# A nanobody against N-(5'-phosphoribosyl)anthranilate isomerase

Target, the isomerase from the PVC group of bacteria: MKPFVKICGLCSAEDVAAVAARQPDAIGFVFWPKSKRNVAAAEVADWTRALPSSIAKVGVFVDDSAEEIARTAATAGLDVIQLHGFSNDWKNCETFFQSLEKGAENFPIIGKRSWKVWQVVHLTKDETAVGPCDRVDAFLLDSYSAESPGGTGRVCDWVAAREFVERSKKPVLLAGGLTPENVGEALRQVHPWGVDVSSGVEIAPGKKDIRKVTSFIEQCRSL

Starting nanobody (VHH): QVQLQESGGGLVQAGGSLRLSCAASGRISNLFSMGWYRQAPGKERELVATIKPFPGEDYADSVRGRFTIARDNAKNTVYLQMNSLNPEDTAVYYCNAEVYDRELLELVDYWGQGTQVTVSS

Co-folded model of the target and the binder:
């Protein structure tokens, strides 16, 4: 089975077009003002309108309300809401989905009832974070811990990631510190359903290196 | 689009063994998991065991240690070895496959038609 490949943190029409030509399974956009990769929903709408349906459009959200998320997702033409970080709404998994459904009623999408939701899970030894929600459609494992902001790109959490993947009833994407040089090993050790990369295929924050993007995808699709 | 062919059910005395088999065919390139569920008369369908294309088996508590799930990836076939059977194991056993649909962005369940397992006392 070929892994699902997501390229995240797209910030310009030029990078969106160049990355889409390499046919990843998904392209991600960050809707968080503190991010160097932050984008506006109206800009993303122009870019996603031109994308084929074979490329999933993923929005990354950190601390927005479910109503704000629904408004942004509808405006930007997203297929997936990726919840990154911790917010009051998702402390209660059921309450978040109820709020998202209400927000979706205000922004109906022709031919689509609701967005898919992916939950970011941080693997830590001291389990104080919100645990996996049964209602989400996939998990995304970030190898960075809350106690080490900014992450490390370390591979030491891959044992824990593999154990999570083995027990998961949902598809699991592996993220955090992936590069063209290490993704092959990550796939062999973790057996994730998919992978997510952002800075590992960039020239600079928010600027993709298409050669690295191409190499990353090739490593994921080679035997 | 996905077809599941089950075999191996039947009648067995308590303490006996049976081996169920399920072969998957069709559009299975995005196969996420395979497994077995069972449904006794008047009860809801319940998970028995699941397995992924890589190491990753899970069992219901009621069968742990007695049942073993295994996969032949080359044949896309899963097996359920059922040992130390008791009358409470009597049910219709259903093969399940979960396949990821990249357009729907979700796992889609496929089911076999079921095979009867009857354990007499």
């Amino acid at each position: 089975m070929k892994p699902f490949v997501k390229i995240c943190g797209l910030c310009s029409a030029e990078d969106v077009a160049a990355v889409a030509a390499r046919q990843p399974d998904a392209i991600g956009f960050v809707f968080w003002p503190k991010s160097k990769r932050n984008v506006a929903a109206a800009e993303v709408a122009d870019w996603t309108r031109a994308l084929p349906s074979s490329i999933a459009k993923v929005g990354v959200f950190v601390d927005d309300s479910a109503e704000e998320i629904a408004r942004t997702a509808a405006t930007a033409g997203l297929d997936v809401i990726q919840l990154h970080g911790f917010s009051n709404d998702w402390k209660n998994c059921e309450t978040f989905f109820q709020s998202l459904e209400k927000g979706a009623e205000n922004f109906p999408i022709i031919g689509k009832r609701s967005w898919k939701v992916w939950q970011v899970v941080h693997l830590t030894k001291d389990e104080t974070a919100v645990g996996p929600c049964d209602r989400v459609d996939a998990f995304l494992l970030d190898s960075y811990s809350a106690e080490s902001p900014g992450g490390t790109g370390r591979v030491c959490d891959w044992v824990a990631a593999r154990e999570f993947v083995e027990r998961s009833k949902k598809p699991v994407l592996l993220a955090g510190g992936l590069t063209p040089e290490n993704v092959g090993e990550a796939l062999r050790q973790v057996h994730p359903w998919g992978v997510d990369v952002s800075s590992g295929v960039e020239i600079a924050p928010g600027k993709k290196d298409i050669r690295k993007v191409t190499s990353f995808i090739e490593q994921c699709r080679s035997l | 689009q996905v077809q599941l062919q089950e075999s191996g059910g039947g009648l067995v005395q308590a303490g006996g063994s049976l081996r169920l088999s399920c072969a998957a065919s069709g559009r299975i390139s995005n196969l996420f998991s395979m497994g077995w569920y069972r449904q006794a008369p008047g009860k809801e369908r319940e998970l028995v065991a699941t397995i992924k294309p890589f190491p990753g088996e899970d069992y219901a508590d009621s069968v742990r240690g007695r049942f073993t799930i295994a996969r032949d990836n080359a044949k896309n076939t899963v097996y359920l070895q059922m040992n130390s059977l008791n009358p409470e194991d009597t049910a219709v056993y259903y093969c399940n496959a979960e396949v990821y649909d990249r357009e729907l962005l979700e796992l889609v369940d496929y089911w076999g038609q079921g095979t009867q397992v009857t354990v007499s006392s």

The site combined a nonpolar patch (target Phe4, Ala56, Pro171 and Trp193) with charged neighbours (Asp25 and Lys116) and a helix end running into a loop (Val165 to Lys170). The nanobody's CDR3 loop covered the patch, while CDR1 and CDR2 met the helix and loop. Numbering is sequential along each chain.

All structures and binding effects described here came from computation rather than experiment. Each step modified the parent sequence, meaning the best design up to that point.

## Around the target's N-terminus

Step 1 changed serine 29 to tyrosine, leucine 31 to lysine, phenylalanine 54 to serine and arginine 102 to isoleucine. Ser29 and Leu31 had grazed target Met1, Phe54 had rested on target Val165 and His191, and Arg102 had engaged target Lys2, Phe4 and Asp25. Computed binding went down sharply, leaving no reliable pose. Losing the salt bridge to Asp25 may have contributed.

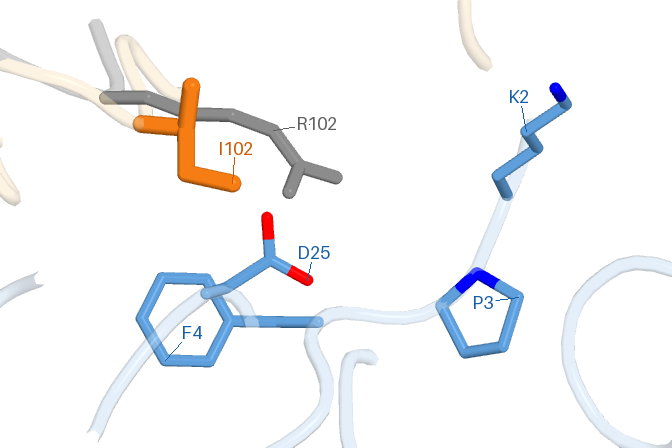
Arginine 102 (gray) to isoleucine (orange), overlaid on the parent pose, with target Lys2, Phe4 and Asp25 in blue. Only one of the repeated predictions is pictured each time, with dashes for its possible hydrogen bonds; a bond that most other predictions lack is treated as absent in the text.

Step 2 changed only serine 29, at the fringe of target Met1, to asparagine. The substitution was predicted to be tolerated, without advantage, and was not kept. Asn29 remained peripheral, although binder Asp58 gained a salt bridge to target Lys169.

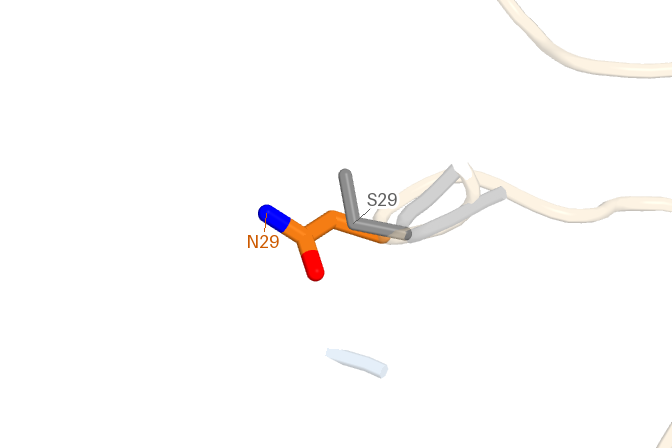
Serine 29 to asparagine, with no target residue close enough to show.

Step 3 converted leucine 105, which lay against target Phe4 and Ala56, to serine. Predicted binding was much weaker, and the nanobody could not be placed with confidence. A small polar side chain probably could not cover these hydrophobic strand residues.

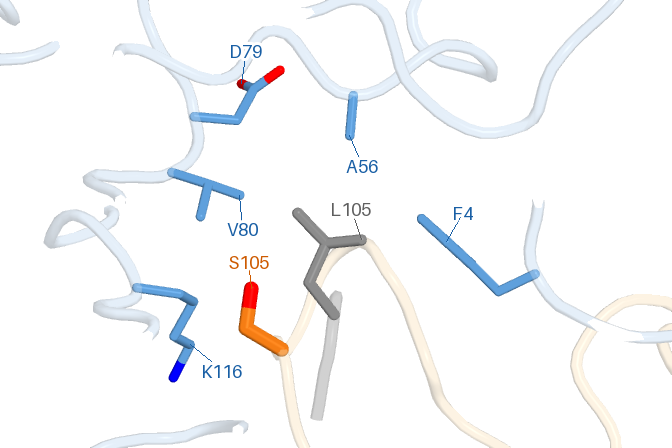
Leucine 105 to serine, near target Phe4, Ala56 and Val80.

Step 4 combined asparagine 30 to serine, phenylalanine 32 to tyrosine, arginine 102 to proline and leucine 104 to glutamate. Asn30 had lacked a steady partner, Phe32 had covered target Lys169 to Pro171, Arg102 had paired with target Asp25, and Leu104 had brushed target Lys116. The variant greatly underperformed in silico and had no dependable pose. Proline removed a charge and may have distorted CDR3, but its effect was not isolated.

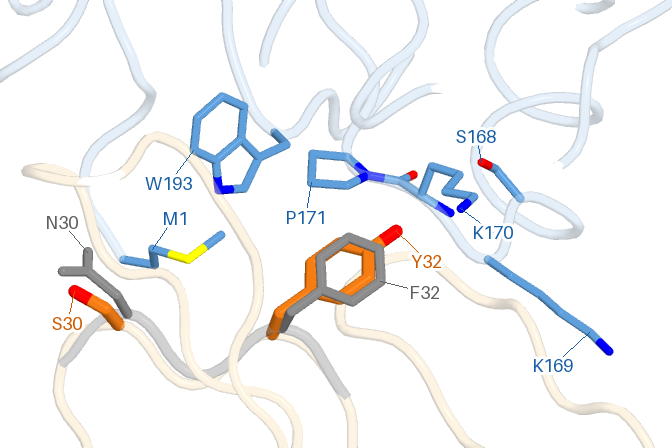
Phenylalanine 32 to tyrosine and asparagine 30 to serine, overlaid on the parent pose near target Met1, Pro171 and Trp193.

## The rim near the target's helix and Lys116

Step 5 changed asparagine 30 to aspartate, glycine 56 to tyrosine, glutamate 103 to arginine and glutamate 106 to threonine. Asn30 and Glu103 had made no stable contact, Gly56 had skimmed target Glu166, and Glu106 had formed a salt bridge with target Lys116. Computed binding went up, and this became the parent sequence.

Tyr56 lay against target Glu166 and hydrogen-bonded to Arg162 and His191, while Arg103 hydrogen-bonded to target Ser53. Asp30 just reached target Lys2, Thr106 gave up the salt bridge, and binder Lys52 gained a hydrogen bond to the backbone of target Val165.

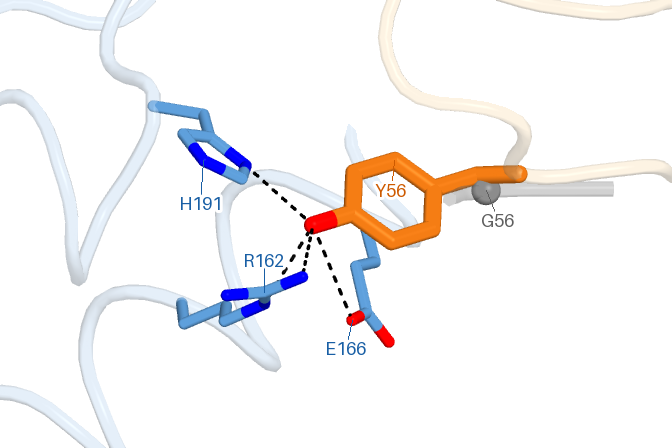
Glycine 56 to tyrosine, near target Arg162, Glu166 and His191.

Step 6 returned tyrosine 56, on target Glu166, to glycine, and threonine 106, near target Lys116, to glutamate. Predicted binding was about the same, so the parent sequence stood. The tyrosine's contacts vanished and the salt bridge returned. Either these effects offset each other, or the preceding gain owed more to Asp30 or Arg103.

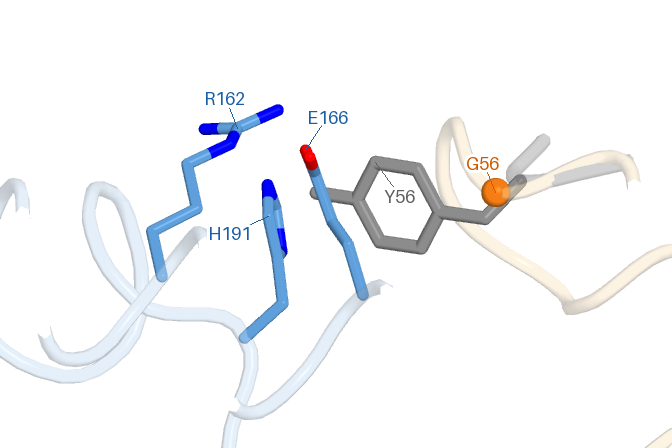
Tyrosine 56 to glycine, near target Arg162, Glu166 and His191.

Step 7 changed leucine 31 to proline, tyrosine 56 to threonine, threonine 106 to asparagine and leucine 107 to phenylalanine. Leu31 had no steady contact, and the others had touched target Glu166, Lys116 and Pro171, respectively. The combination was predicted to be severely damaging, and no clear pose emerged. Proline might have bent CDR1, or phenylalanine crowded target Pro171.

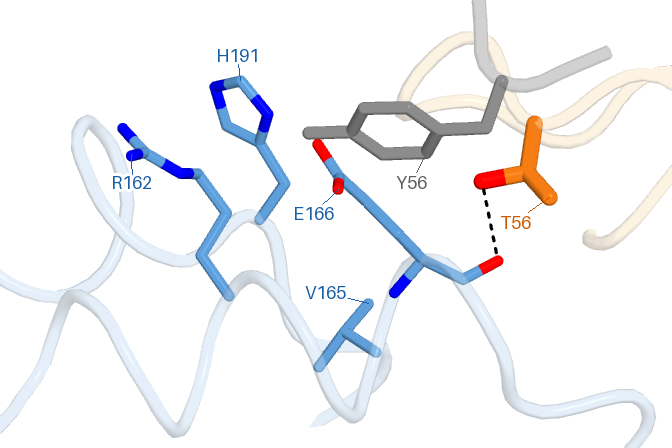
Tyrosine 56 to threonine, near target Arg162, Glu166 and His191.

Step 8 converted leucine 104, in slight contact with target Lys116, to glutamate. The variant outperformed the parent sequence in silico and replaced it. Glu104 also only brushed Lys116, so the contacts did not explain the gain. An acidic group may simply suit an exposed position near positive charges.

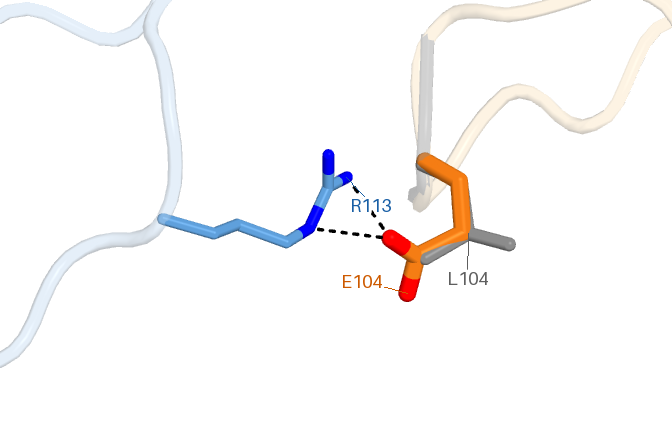
Leucine 104 to glutamate, near target Arg113.

## Around the target's Pro171 and Phe4

Step 9 changed phenylalanine 32, which covered target Lys169, Lys170 and Pro171, to tyrosine. Predicted binding was weaker. Tyr32 stayed on Pro171 and hydrogen-bonded to the Lys170 backbone, but no longer packed against either lysine. Binder Lys52 also lost its bond to target Glu166. The new hydrogen bond apparently did not repay these losses.

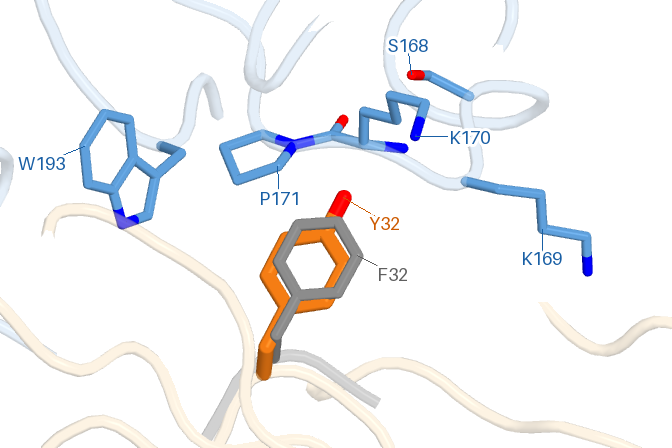
Phenylalanine 32 to tyrosine, near target Lys169, Lys170 and Pro171.

Step 10 combined lysine 52 to arginine, phenylalanine 54 to serine, tyrosine 100 to aspartate and arginine 103 to asparagine. Lys52 had bonded to the backbone at the target's helix end, and Tyr100 had covered target Phe4, Pro171 and Trp193. Phe54 had met target His191, and Arg103 had grazed target Ser53. Computed binding fell steeply, with no trustworthy pose. Placing a charge on the nonpolar patch was one plausible cause.

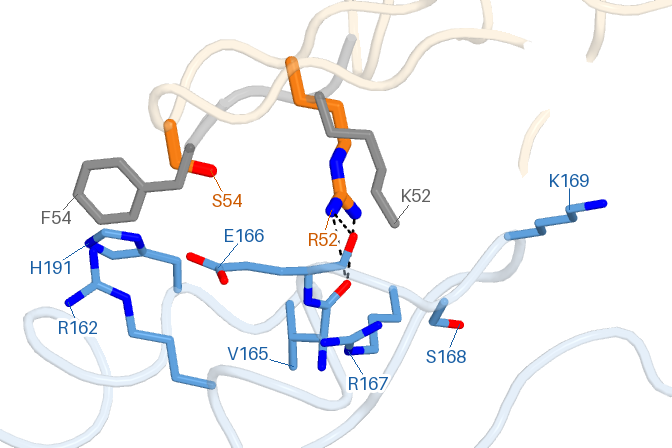
Lysine 52 to arginine and phenylalanine 54 to serine, near target Val165, Glu166, Ser168 and His191.

Step 11 changed arginine 102, which held target Asp25 and the Lys2 backbone, to tyrosine. This was predicted to be highly damaging. The ring settled against target Phe4 but made neither polar interaction, suggesting that packing could not replace arginine's charge and hydrogen bonding.

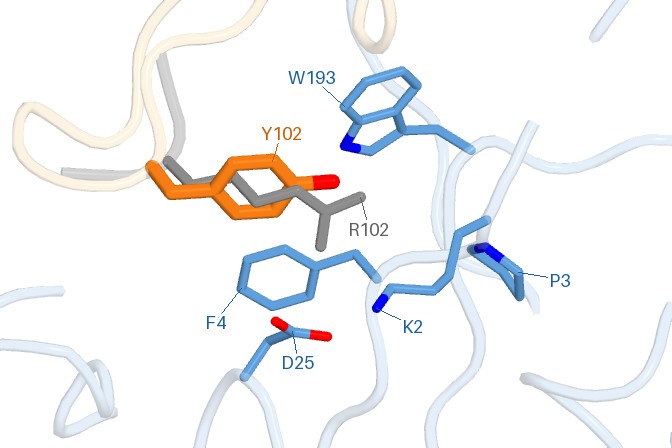
Arginine 102 to tyrosine, near target Lys2, Phe4 and Asp25.

Step 12 changed tyrosine 100, seated on target Phe4, Pro171 and Trp193, to tryptophan. The variant underperformed in silico. Both Trp100 and binder Leu105 lost target Phe4, and binder Arg102 lost its bond to target Lys2. The larger ring probably displaced CDR3, a cost that new contacts from binder Thr106 to target Lys116 and Asp137 did not cover.

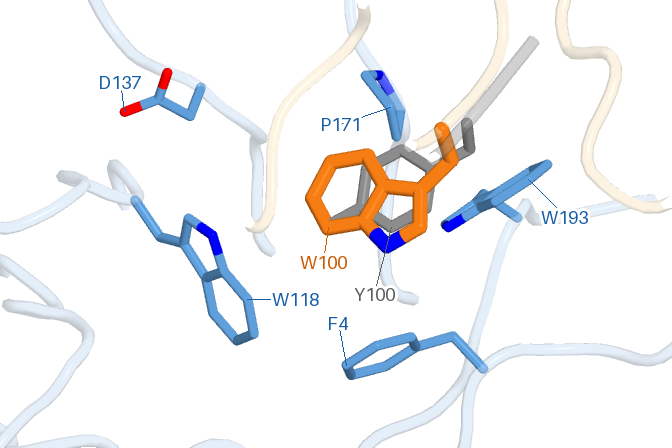
Tyrosine 100 to tryptophan, near target Phe4, Pro171 and Trp193.

## CDR1, CDR2 and their surroundings

Step 13 changed aspartate 30 to asparagine, phenylalanine 54 to serine, tyrosine 56 to alanine and threonine 106 to proline. These had touched target Trp193, His191, Glu166 and, lightly, Lys116, respectively. Predicted binding was far weaker and the pose uncertain. Removing two rings or constraining CDR3 could have been responsible.

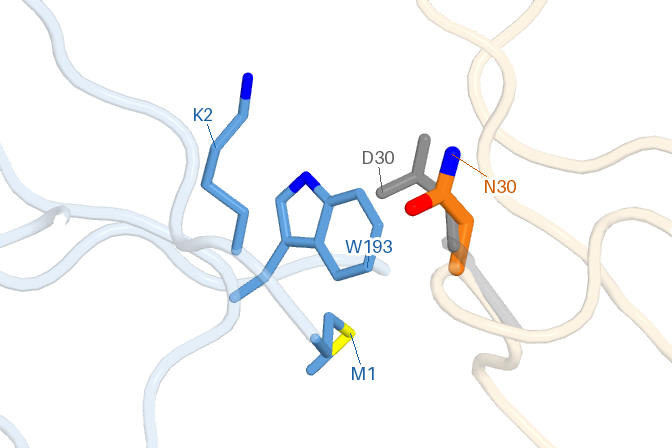
Aspartate 30 to asparagine, overlaid on the parent pose near target Met1, Lys2 and Trp193.

Step 14 combined leucine 31 to valine, phenylalanine 54 to tyrosine, tyrosine 56 to phenylalanine and leucine 105 to glutamate. Leu31 had grazed target Met1, the rings had met target His191 and Glu166, and Leu105 had covered target Phe4, Ala56 and Lys116. Computed binding dropped greatly, and no convincing pose remained. As in step 3, losing the hydrophobic Leu105 was a likely contributor.

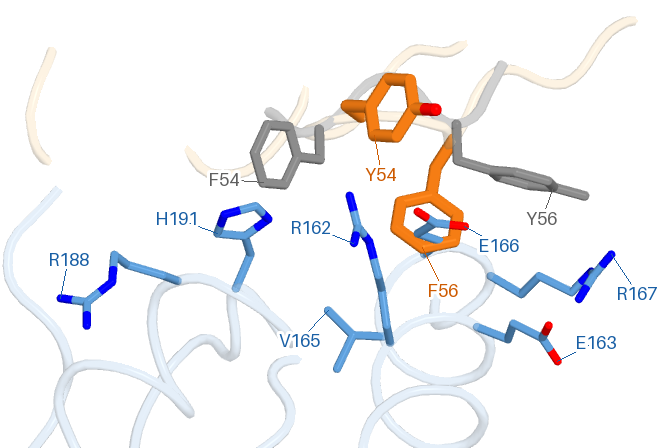
Phenylalanine 54 to tyrosine and tyrosine 56 to phenylalanine, overlaid on the parent pose near target Arg162, Glu166 and His191.

Step 15 converted phenylalanine 32, lying across target Lys169 to Pro171, to aspartate. The variant underperformed badly in silico and could not be reliably positioned. Despite the lysines' charge, this surface seemed to prefer a nonpolar ring, consistent with the milder loss for tyrosine.

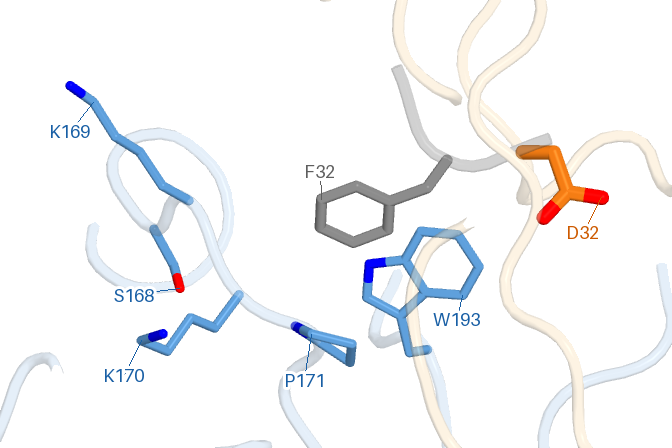
Phenylalanine 32 to aspartate, near target Lys169, Lys170 and Pro171.

Step 16 changed aspartate 30 to asparagine, phenylalanine 54 to serine, tyrosine 56 to alanine and arginine 102 to leucine. The first three had rested on target Trp193, His191 and Glu166, while Arg102 had held target Lys2 and Asp25. The set was predicted to be very damaging and gave no settled pose. Like every replacement tried at 102, leucine could not form the salt bridge, which may partly explain the loss.

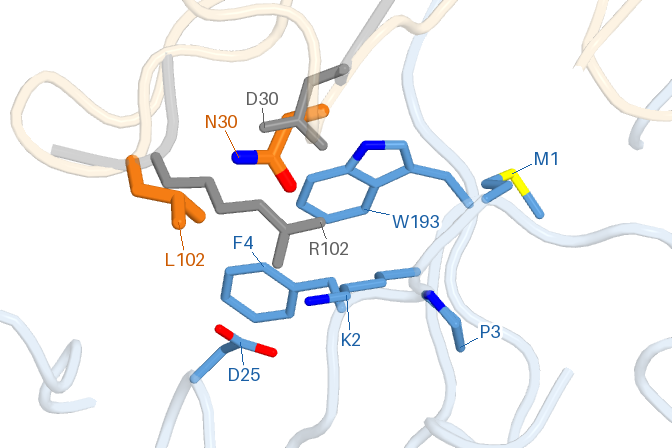
Arginine 102 to leucine and aspartate 30 to asparagine, near target Lys2, Asp25 and Trp193.

Step 17 changed phenylalanine 54, on target His191, to serine, and proline 55, which had no steady partner, to glycine. The pair was predicted to be advantageous and was kept. Ser54 still lay against His191 and Gly55 gained no partner, so the contacts offered no explanation, though a more flexible CDR2 may have helped. The earlier losses involving Ser54 could therefore have come from the accompanying substitutions or from retaining Pro55.

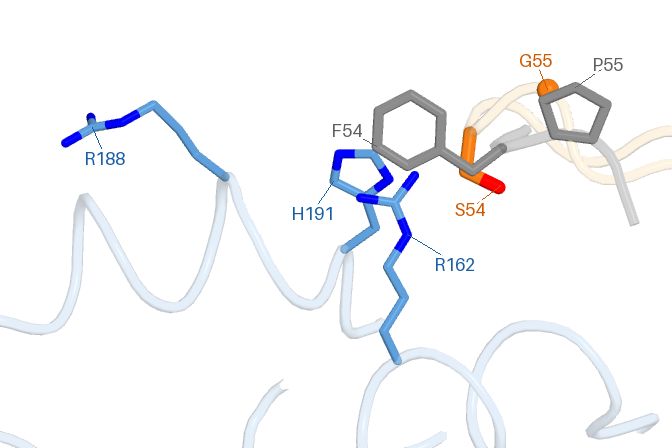
Phenylalanine 54 to serine and proline 55 to glycine, near target Arg162, Arg188 and His191.

## The whole interface

The best design came from step 17: QVQLQESGGGLVQAGGSLRLSCAASGRISDLFSMGWYRQAPGKERELVATIKPSGYEDYADSVRGRFTIARDNAKNTVYLQMNSLNPEDTAVYYCNAEVYDRRELTLVDYWGQGTQVTVSS

It carried Asp30, Tyr56, Arg103 and Thr106 from step 5, Glu104 from step 8, and Ser54 and Gly55 from step 17. Its interface was modelled with confidence, and its predicted binding was far stronger than at the start.

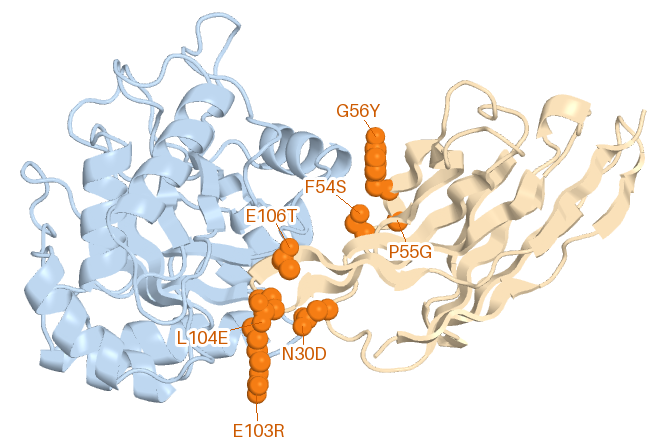
The final complex, with the target pale blue, the nanobody pale orange and the substituted side chains as orange spheres.

The predictions favored a hydrophobic core on the binder: phenylalanine at 32 against target Lys169 to Pro171, tyrosine at 100 across target Phe4, Pro171 and Trp193, and leucine at 105 on target Phe4 and Ala56. Beside it, they favored arginine at 102 to engage target Asp25 and the Lys2 backbone. Binder Lys52 at the helix end, Asp58 opposite target Lys169 and Leu107 on target Pro171 also made contacts, though none was tested alone.

The computed gains came from substitutions around the rim, at binder positions 30, 54 to 56, 103, 104 and 106, of which only glutamate at 104 was isolated. The predictions argued against polar replacements at 32 or 105, a larger ring at 100, and loss of the positive charge at 102.